Q: What chemical problem does this site pose for a binder?

A: The target, a manganese transport transcriptional regulator from Euryarchaeota, offers a surface of strands, helices and loops where aromatic and aliphatic side chains lie among threonines, asparagines and acids. A binder has to cover the greasy parts without leaving polar groups buried and unpaired. Every structure and effect on binding here is a model's prediction, presumably a reasonable guess but never a measurement.

Q: The target sequence is: MDQNIYKLGQPKLFTDKMPKQDVEEYLEAILDIVNEKGLAKTTDIAQALGVSPSSVTEVIQRLNKNDLIFYEPYKGATLTEKGLKIANKIKRKHRLLEIFLGDYLKINSANIHKEACRMEHCISDEVTDALCKMMGGPSKCPCGKNIPKCDSDADCDICLRR

The starting minibinder, of 77 residues, is: GSDEIVRLKIHVYIRRGGKLETFKYVSRVKARDVEDHERIFEAVKRRLRRELKKADKYAIQIFINGDQVAANIEKKQ

Modelled complex:
């Protein structure tokens, strides 16, 4: 009996040396910190993700090498245009999932954020766009935060009506 | 809508040799007047032309109502 079932569910690698989910989690965390503070320091990122500062430094160096962030030692990081697109895609997925889980599935509000975090890295852009359309193109999550628009906002019938 | 007043915030980080310079601009503008992010980048680069001269790298961030919506990054070879 082959016990390698996990190979069928392994995350797709985004870069040659990092899992896609790790890249997405870091960029999302960096964007949240940047929105609050302007630049994301390694200590802030470490606290947000629950990892060591040395682990953050290693990842930050790789993100910078791949042109996903602008990094200044001792000052912090912000996102490049490429990194911002990735972070906004994940943030959009997260916020649409929160609406779906809360308003449609009626999941306990204490669990909505956690469940959205678990799902956001696993759904495709196609599924995300279908979910948005099904829910009527919401512009804000239940918490009042904006939901980033899809990459093709100018061509989206729902976004044009907003 | 597009007539809505939004808070525009622009952060600029300029590395020149061993120094990092930071510039921050804040204003309230109509949402329609800040839809073209490239025009904003061009205006910032024109205003900061002297500081950007001989910069090793720089970053310009655009925030609308507290959310980063665009970035312009340049790294000199």
């Amino acid at each position: 009996m082959d016990q390698n079932i996990y190979k069928l569910g392994q995350p797709k690698l985004f870069t040659d040396k990092m899992p896609k989910q790790d890249v997405e989690e870091y960029l999302e965390a960096i964007l949240d910190i940047v929105n609050e503070k302007g630049l994301a320091k390694t200590t802030d990122i470490a606290q947000a993700l629950g990892v060591s500062p040395s682990s953050v430094t290693e990842v930050i160096q790789r993100l910078n090498k791949n042109d996903l962030i602008f990094y200044e030692p001792y000052k912090g990081a912000t996102l490049t245009e490429k990194g911002l697109k990735i972070a906004n895609k994940i943030k959009r997925k997260h916020r649409l999932l929160e609406i779906f889980l809360g308003d449609y599935l009626k999941i306990n509000s204490a669990n909505i954020h956690k469940e959205a975090c678990r799902m956001e890295h696993c759904i495709s852009d196609e599924v995300t766009d279908a979910l948005c359309k099904m829910m009527g193109g919401p512009s804000k999550c239940p918490c009042g935060k904006n939901i980033p628009k899809c990459d093709s906002d100018a061509d989206c019938d729902i976004c044009l009506r907003r | 809508g597009s007539d809505e007043i939004v808070r525009l915030k622009i952060h600029v980080y300029i590395r020149r040799g061993g120094k990092l310079e930071t510039f921050k601009y804040v204003s309230r503008v109509k949402a329609r007047d800040v839809e073209d992010h490239e025009r904003i980048f061009e205006a910032v680069k024109r205003r900061l032309r002297r500081e950007l001269k001989k910069a090793d790298k720089y970053a310009i961030q655009i925030f609308i109502n507290g959310d980063q919506v665009a970035a312009n990054i340049e790294k000199k070879q």

Each variant is built on the best design so far, the reference, and compared with it. What does G66L, in a binder loop, do?

A: It is predicted to bind far worse. Gly66 only grazes target Asn35, and with leucine the binder has no reliable placement. The loop may need a backbone shape that glycine adopts more easily.

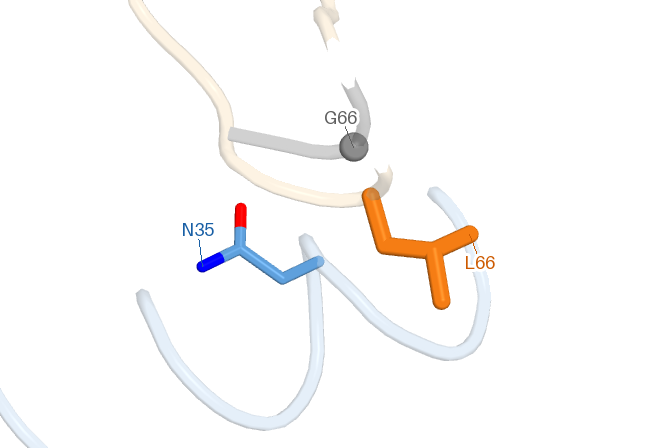
G66L beside target Asn35, with the old side chain gray, the new one orange and target residues blue. Only one of the repeated predictions is pictured each time, with dashes for its possible hydrogen bonds; only those that persist from model to model count as bonds in the text.

Q: What about Q68D with K75S, both on strand 4?

A: Predicted binding is much worse. In the reference, Gln68 hydrogen-bonds to target Thr78, rests against Leu84 and bonds through its backbone to Asn35. Binder Lys75 bonds to target Asn64 and forms a salt bridge with target Asp67. The variant yields no trustworthy complex, and the two mutations' effects cannot be separated.

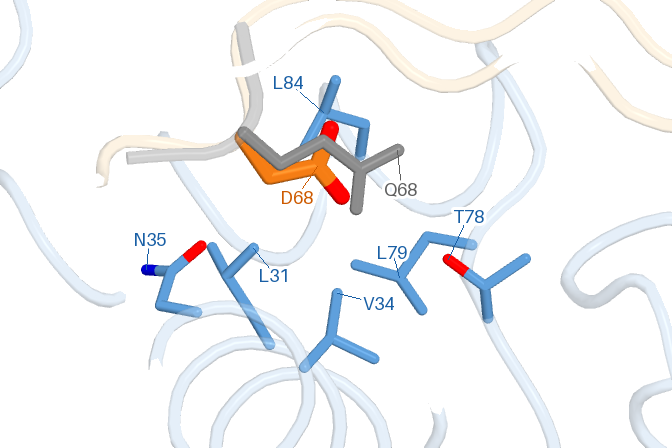
Q68D, laid onto the reference pose, near target Asn35, Thr78 and Leu84.

Q: And Y58V, on strand 3?

A: This variant is predicted to bind worse. Tyr58 merely brushes target Phe70, and valine makes no lasting contact. Elsewhere, binder Tyr13 leaves Phe70, while Lys57 and Gln68 lose their hydrogen bonds to target Tyr71 and Thr78, respectively. The tyrosine may help hold the binding face in shape.

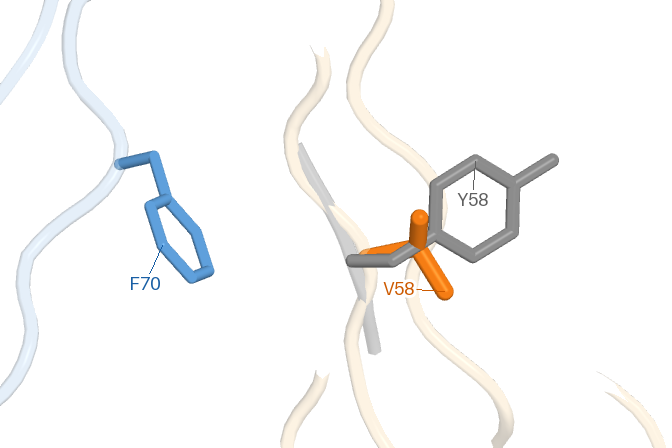
Y58V beside target Phe70.

Q: How does its neighbour K57R fare?

A: Worse binding is predicted. Like lysine, arginine lies against target Phe70, bonds to the Tyr71 backbone and pairs with Glu72. The only loss is binder Tyr13's contact with Phe70, so the contacts explain little.

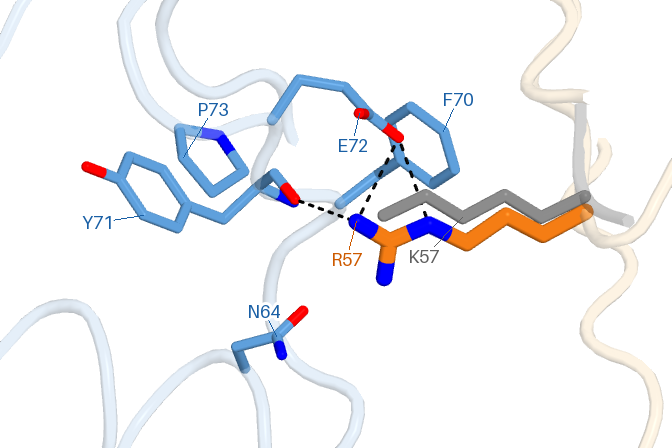
K57R with target Phe70, Tyr71 and Glu72.

Q: Suppose K57R comes with A59D, on the same strand?

A: Then the design is predicted to bind far worse, with no dependable pose. Since K57R alone costs less, the aspartate appears to add harm. Ala59 sits against target Phe70, where a carboxylate would probably shed water without gaining a partner.

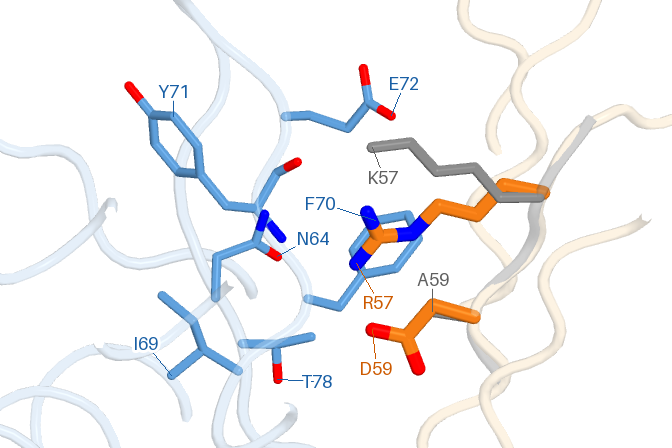
K57R and A59D, laid onto the reference pose, near target Phe70, Glu72 and Thr78.

Q: What happens with D67Q, on the binder's strand 4?

A: It is expected to bind much worse. Binder Asp67 only skims target Asn35 and Asn146, yet the variant cannot be placed with confidence. Such light contacts do not account for so large an effect.

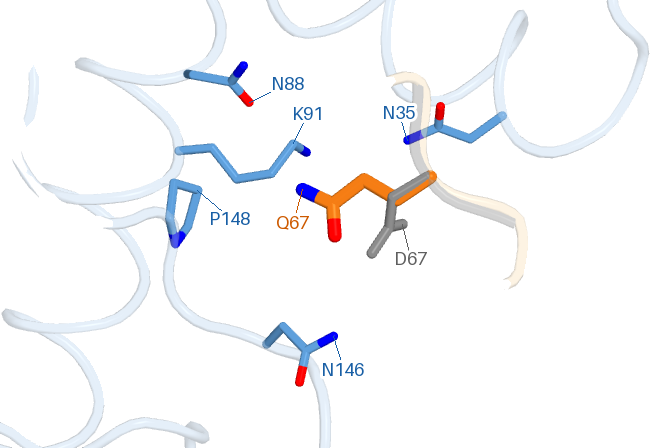
D67Q, laid onto the reference pose, near target Asn35 and Asn146.

Q: What of R15N on strand 1, together with A59Y?

A: The pair is predicted to bind worse. Arg15's salt bridge to target Glu72 becomes a hydrogen bond, and Tyr59 lies on target Leu39 and Thr78, whereas alanine meets Phe70. Binder Phe63 and Lys75 gain contacts, but Tyr13, Leu20 and Lys57 lose some along target Phe70 to Glu72. Either the missing charge or the added bulk could be responsible.

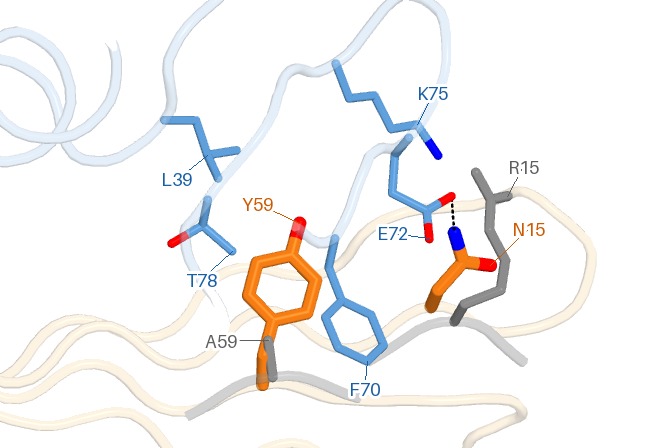
A59Y and R15N with target Leu39, Phe70, Glu72 and Thr78.

Q: And Q61N, on strand 3?

A: This one is predicted to bind better, and it becomes the reference. Gln61 hydrogen-bonds to target Thr78 and the Gly38 backbone. Asparagine, a methylene shorter, keeps the Thr78 bond, while binder Tyr13 takes over at Gly38 and Gln68 gives up its own bond to Thr78. The shorter amide may let these polar groups pair more comfortably.

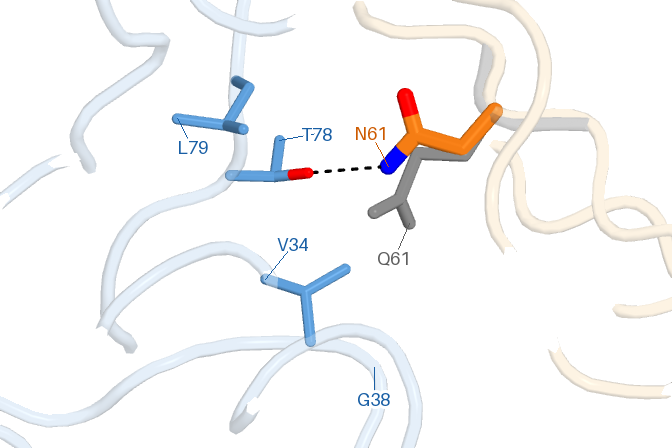
Q61N with target Gly38, Thr78 and Leu79.

Q: What does A70E do on strand 4?

A: The prediction is far worse binding. Ala70 lightly touches target Leu84, and with glutamate no convincing complex forms. A larger, charged group plausibly suits that nonpolar neighbour poorly.

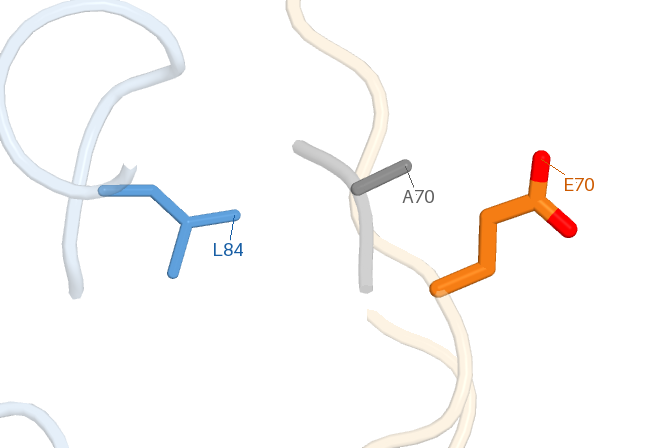
A70E beside target Leu84.

Q: How about R7E and R15K, both on strand 1?

A: Together they are predicted to bind better, and both join Q61N in the reference. Position 7 has no persistent target contact with either residue, and Lys15 keeps arginine's packing and salt bridge with target Glu72. The contacts do not explain the gain, and neither mutation can take sole credit.

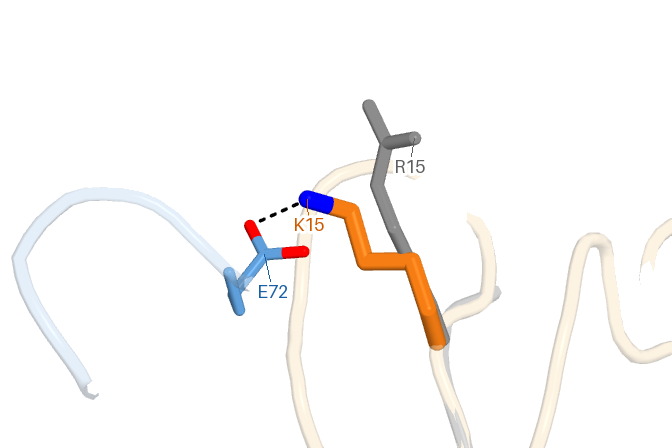
R15K beside target Glu72.

Q: What follows from K9R, on strand 1, with Q68N?

A: Binding is predicted to be worse. Arg9 loses lysine's faint touch on target Asn35, while Asn68 still meets target Asn35 and Leu84. Binder Tyr13 and Asn61 gain contacts with target Thr78 and Leu79, but Lys57 loses its links to target Tyr71 and Glu72. The binder may be settling a little differently.

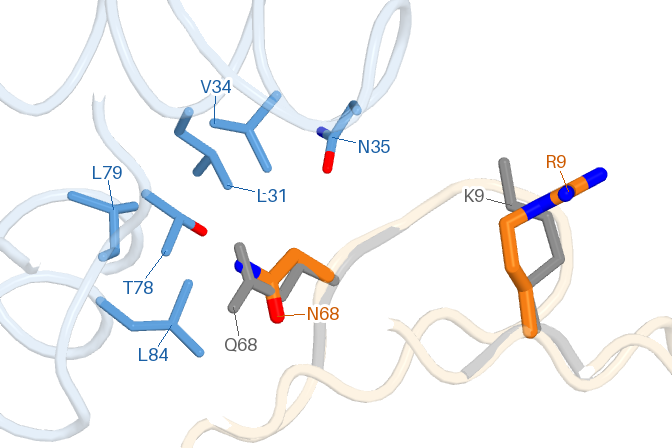
Q68N and K9R with target Asn35, Thr78 and Leu84.

Q: And N61D with I73M, on strands 3 and 4?

A: That variant is predicted to bind far worse, and its pose is uncertain. In the reference, Asn61 lies near target Thr78 and Leu79, and Ile73 covers target Phe70 and Thr80. A partly buried charge could be costly, as could trading a branched, strand-favoring residue for flexible methionine.

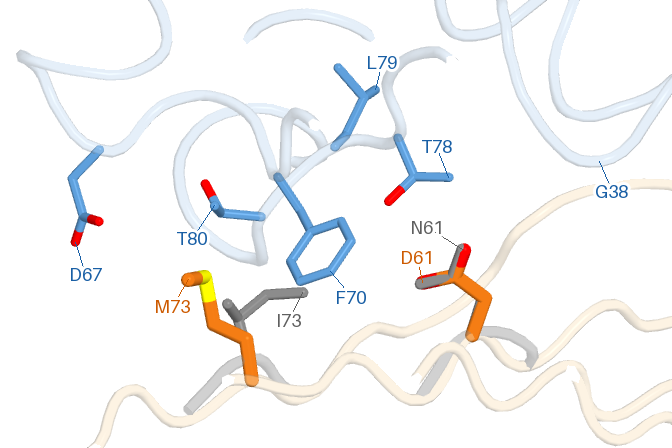
I73M and N61D, laid onto the reference pose, near target Phe70, Thr78 and Thr80.

Q: What about K15N with V69M, on strands 1 and 4?

A: Much worse binding is expected. Asn15 still touches target Glu72, but a hydrogen bond replaces the salt bridge, and binder Leu20 comes off target Phe70. Met69, like valine, hardly reaches target Leu84. Both variants with Asn15 fall behind, which suggests that the charge matters, though each carries another mutation.

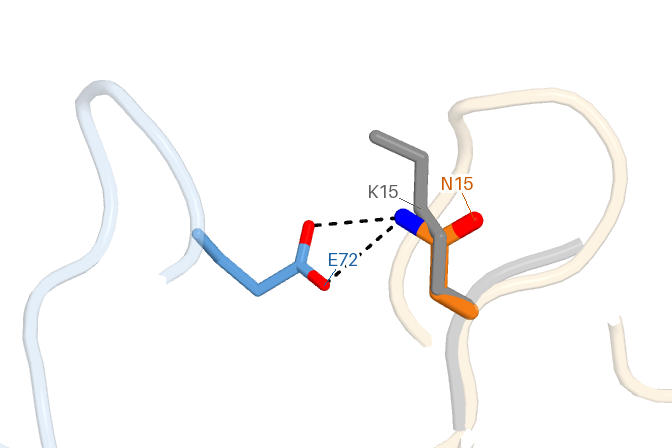
K15N beside target Glu72.

Q: How do K57Y and A70F fare together?

A: They are predicted to bind worse. Tyr57 contacts target Phe70 and hydrogen-bonds to Glu72, but lacks lysine's salt bridge and its bond to the Tyr71 backbone. The binder's new Phe70 only grazes target Leu84. Contacts appear at target Asn35, Gly38 and Asn88 while others disappear at target Phe70 and Glu72, apparently a poor trade.

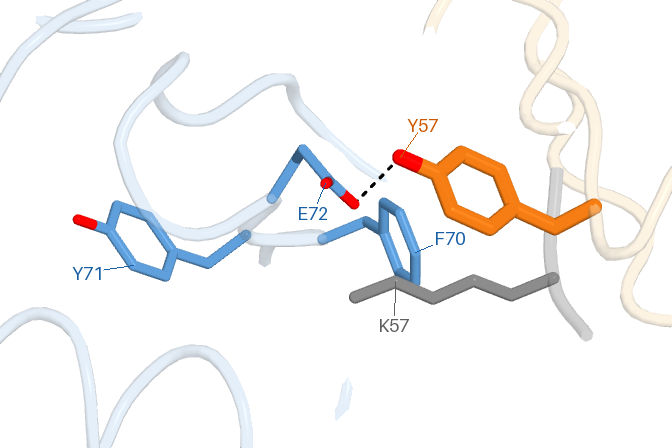
K57Y with target Phe70, Tyr71 and Glu72.

Q: What of Q68L with I73V, both on strand 4?

A: The variant is predicted to bind better, so both mutations enter the reference. Leu68 keeps the backbone bond to target Asn35 and nestles against Leu31 as well as Leu84. Val73 still covers target Phe70 and Thr80, and binder Lys75 gains a bond to the backbone of target Asn64. Placing a leucine among leucines is a plausible reason, although neither mutation is seen alone.

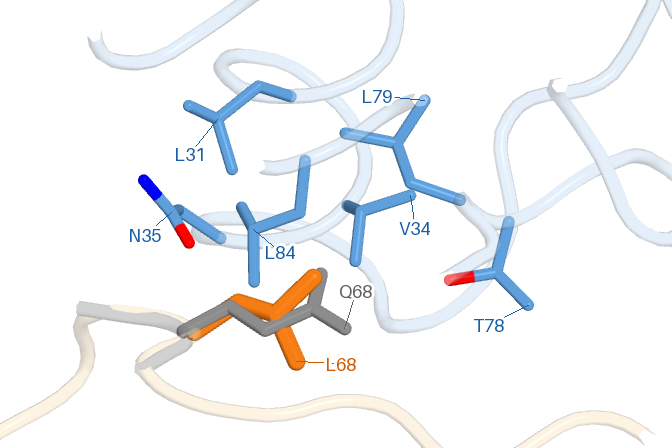
Q68L with target Leu31, Asn35 and Leu84.

Q: And K57I with A71R, on strands 3 and 4?

A: Predicted binding is far worse, and no credible pose emerges. Isoleucine cannot reproduce Lys57's polar bonds to target Tyr71 and Glu72. Ala71 fits against target Thr80, where arginine may lack room. Either change could do the damage.

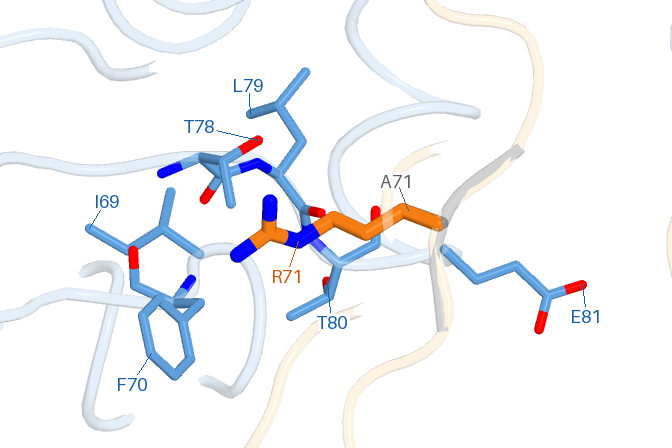
A71R, laid onto the reference pose, near target Phe70, Thr80 and Glu81.

Q: What does K57R do alongside A59N?

A: This combination is predicted to bind worse. Both positions still touch target Phe70, and Arg57 bonds to the Tyr71 backbone, but the Glu72 salt bridge is gone. Binder Asn61 also loses its packing against target Thr78, and binder Lys75 its bonds to target Asn64. K57R is unfavorable alone in the starting design, so asparagine's share is unclear.

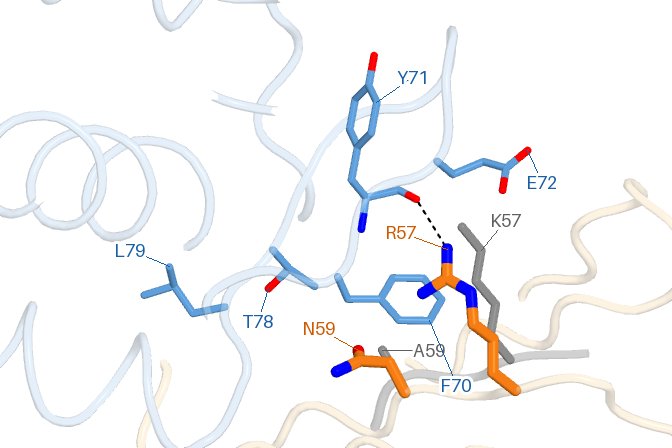
K57R and A59N with target Phe70, Tyr71, Glu72 and Thr78.

Q: What about reversing a charge on the binder's strand 4 with K75E?

A: It is predicted to bind about the same, and the reference stays. Glutamate loses lysine's hydrogen bonds to target Asn64 and Ile69 and the salt bridge to target Asp67. Meanwhile binder Lys57 lets go of target Tyr71 and Glu72, and Lys15 picks up target Phe70 and the Tyr71 backbone. That may compensate, or the lost bonds may be worth little in competition with water.

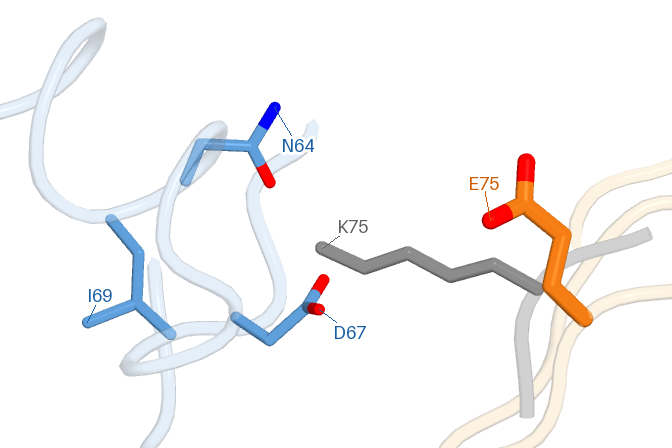
K75E with target Asn64, Asp67 and Ile69.

Q: And Y13L, on strand 1?

A: Predicted binding is essentially unchanged, and the reference keeps tyrosine. Leucine still lies against target Leu39 and Phe70 but cannot bond to the Gly38 backbone. Nonpolar coverage seems to be this position's main contribution.

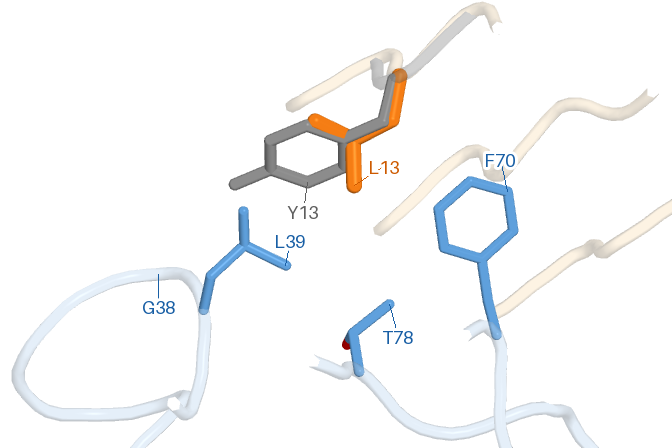
Y13L with target Gly38, Leu39 and Phe70.

Q: Which design is best overall?

A: The one carrying R7E, R15K, Q61N, Q68L and I73V. It is predicted to bind far better than the start, with a confidently modelled interface.

Its sequence is: GSDEIVELKIHVYIKRGGKLETFKYVSRVKARDVEDHERIFEAVKRRLRRELKKADKYAINIFINGDLVAANVEKKQ

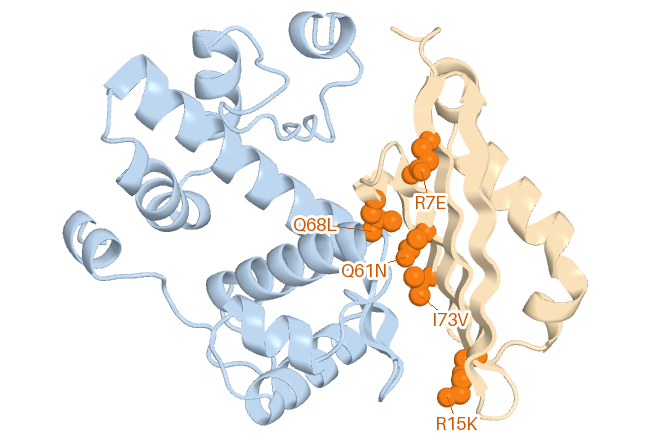
The final complex, with the target pale blue, the binder pale orange and side chains that differ from the start as orange spheres.

Q: So what does this target want from a binder?

A: The predictions favor a sheet that surrounds target Phe70 with nonpolar surface, supplied here by binder Tyr13, Leu20, Ala59, Val73 and the stem of Lys57. Leucine serves about as well at 13, while 59 does best as alanine among the variants tried. Beside that patch, they favor lysines at binder positions 15 and 57 to pair with target Glu72, with Lys57 also reaching the Tyr71 backbone.

Across the rest of the site, they favor a short neutral amide at 61 for target Thr78, alanine at 71 against target Thr80, and leucine at 68 against target Leu31 and Leu84, with its backbone bonded to Asn35. Binder Phe63 covers target Val34, though no variant tests it, and the polar bonds of binder Lys75 appear dispensable.

The predictions disfavor replacing binder Lys57, even with arginine. Variants with acids at binder positions 59, 61, 68 or 70 fare badly, although only A70E appears alone. Binder Tyr58, Gly66 and Asp67 also seem best left in place, however little they touch the target.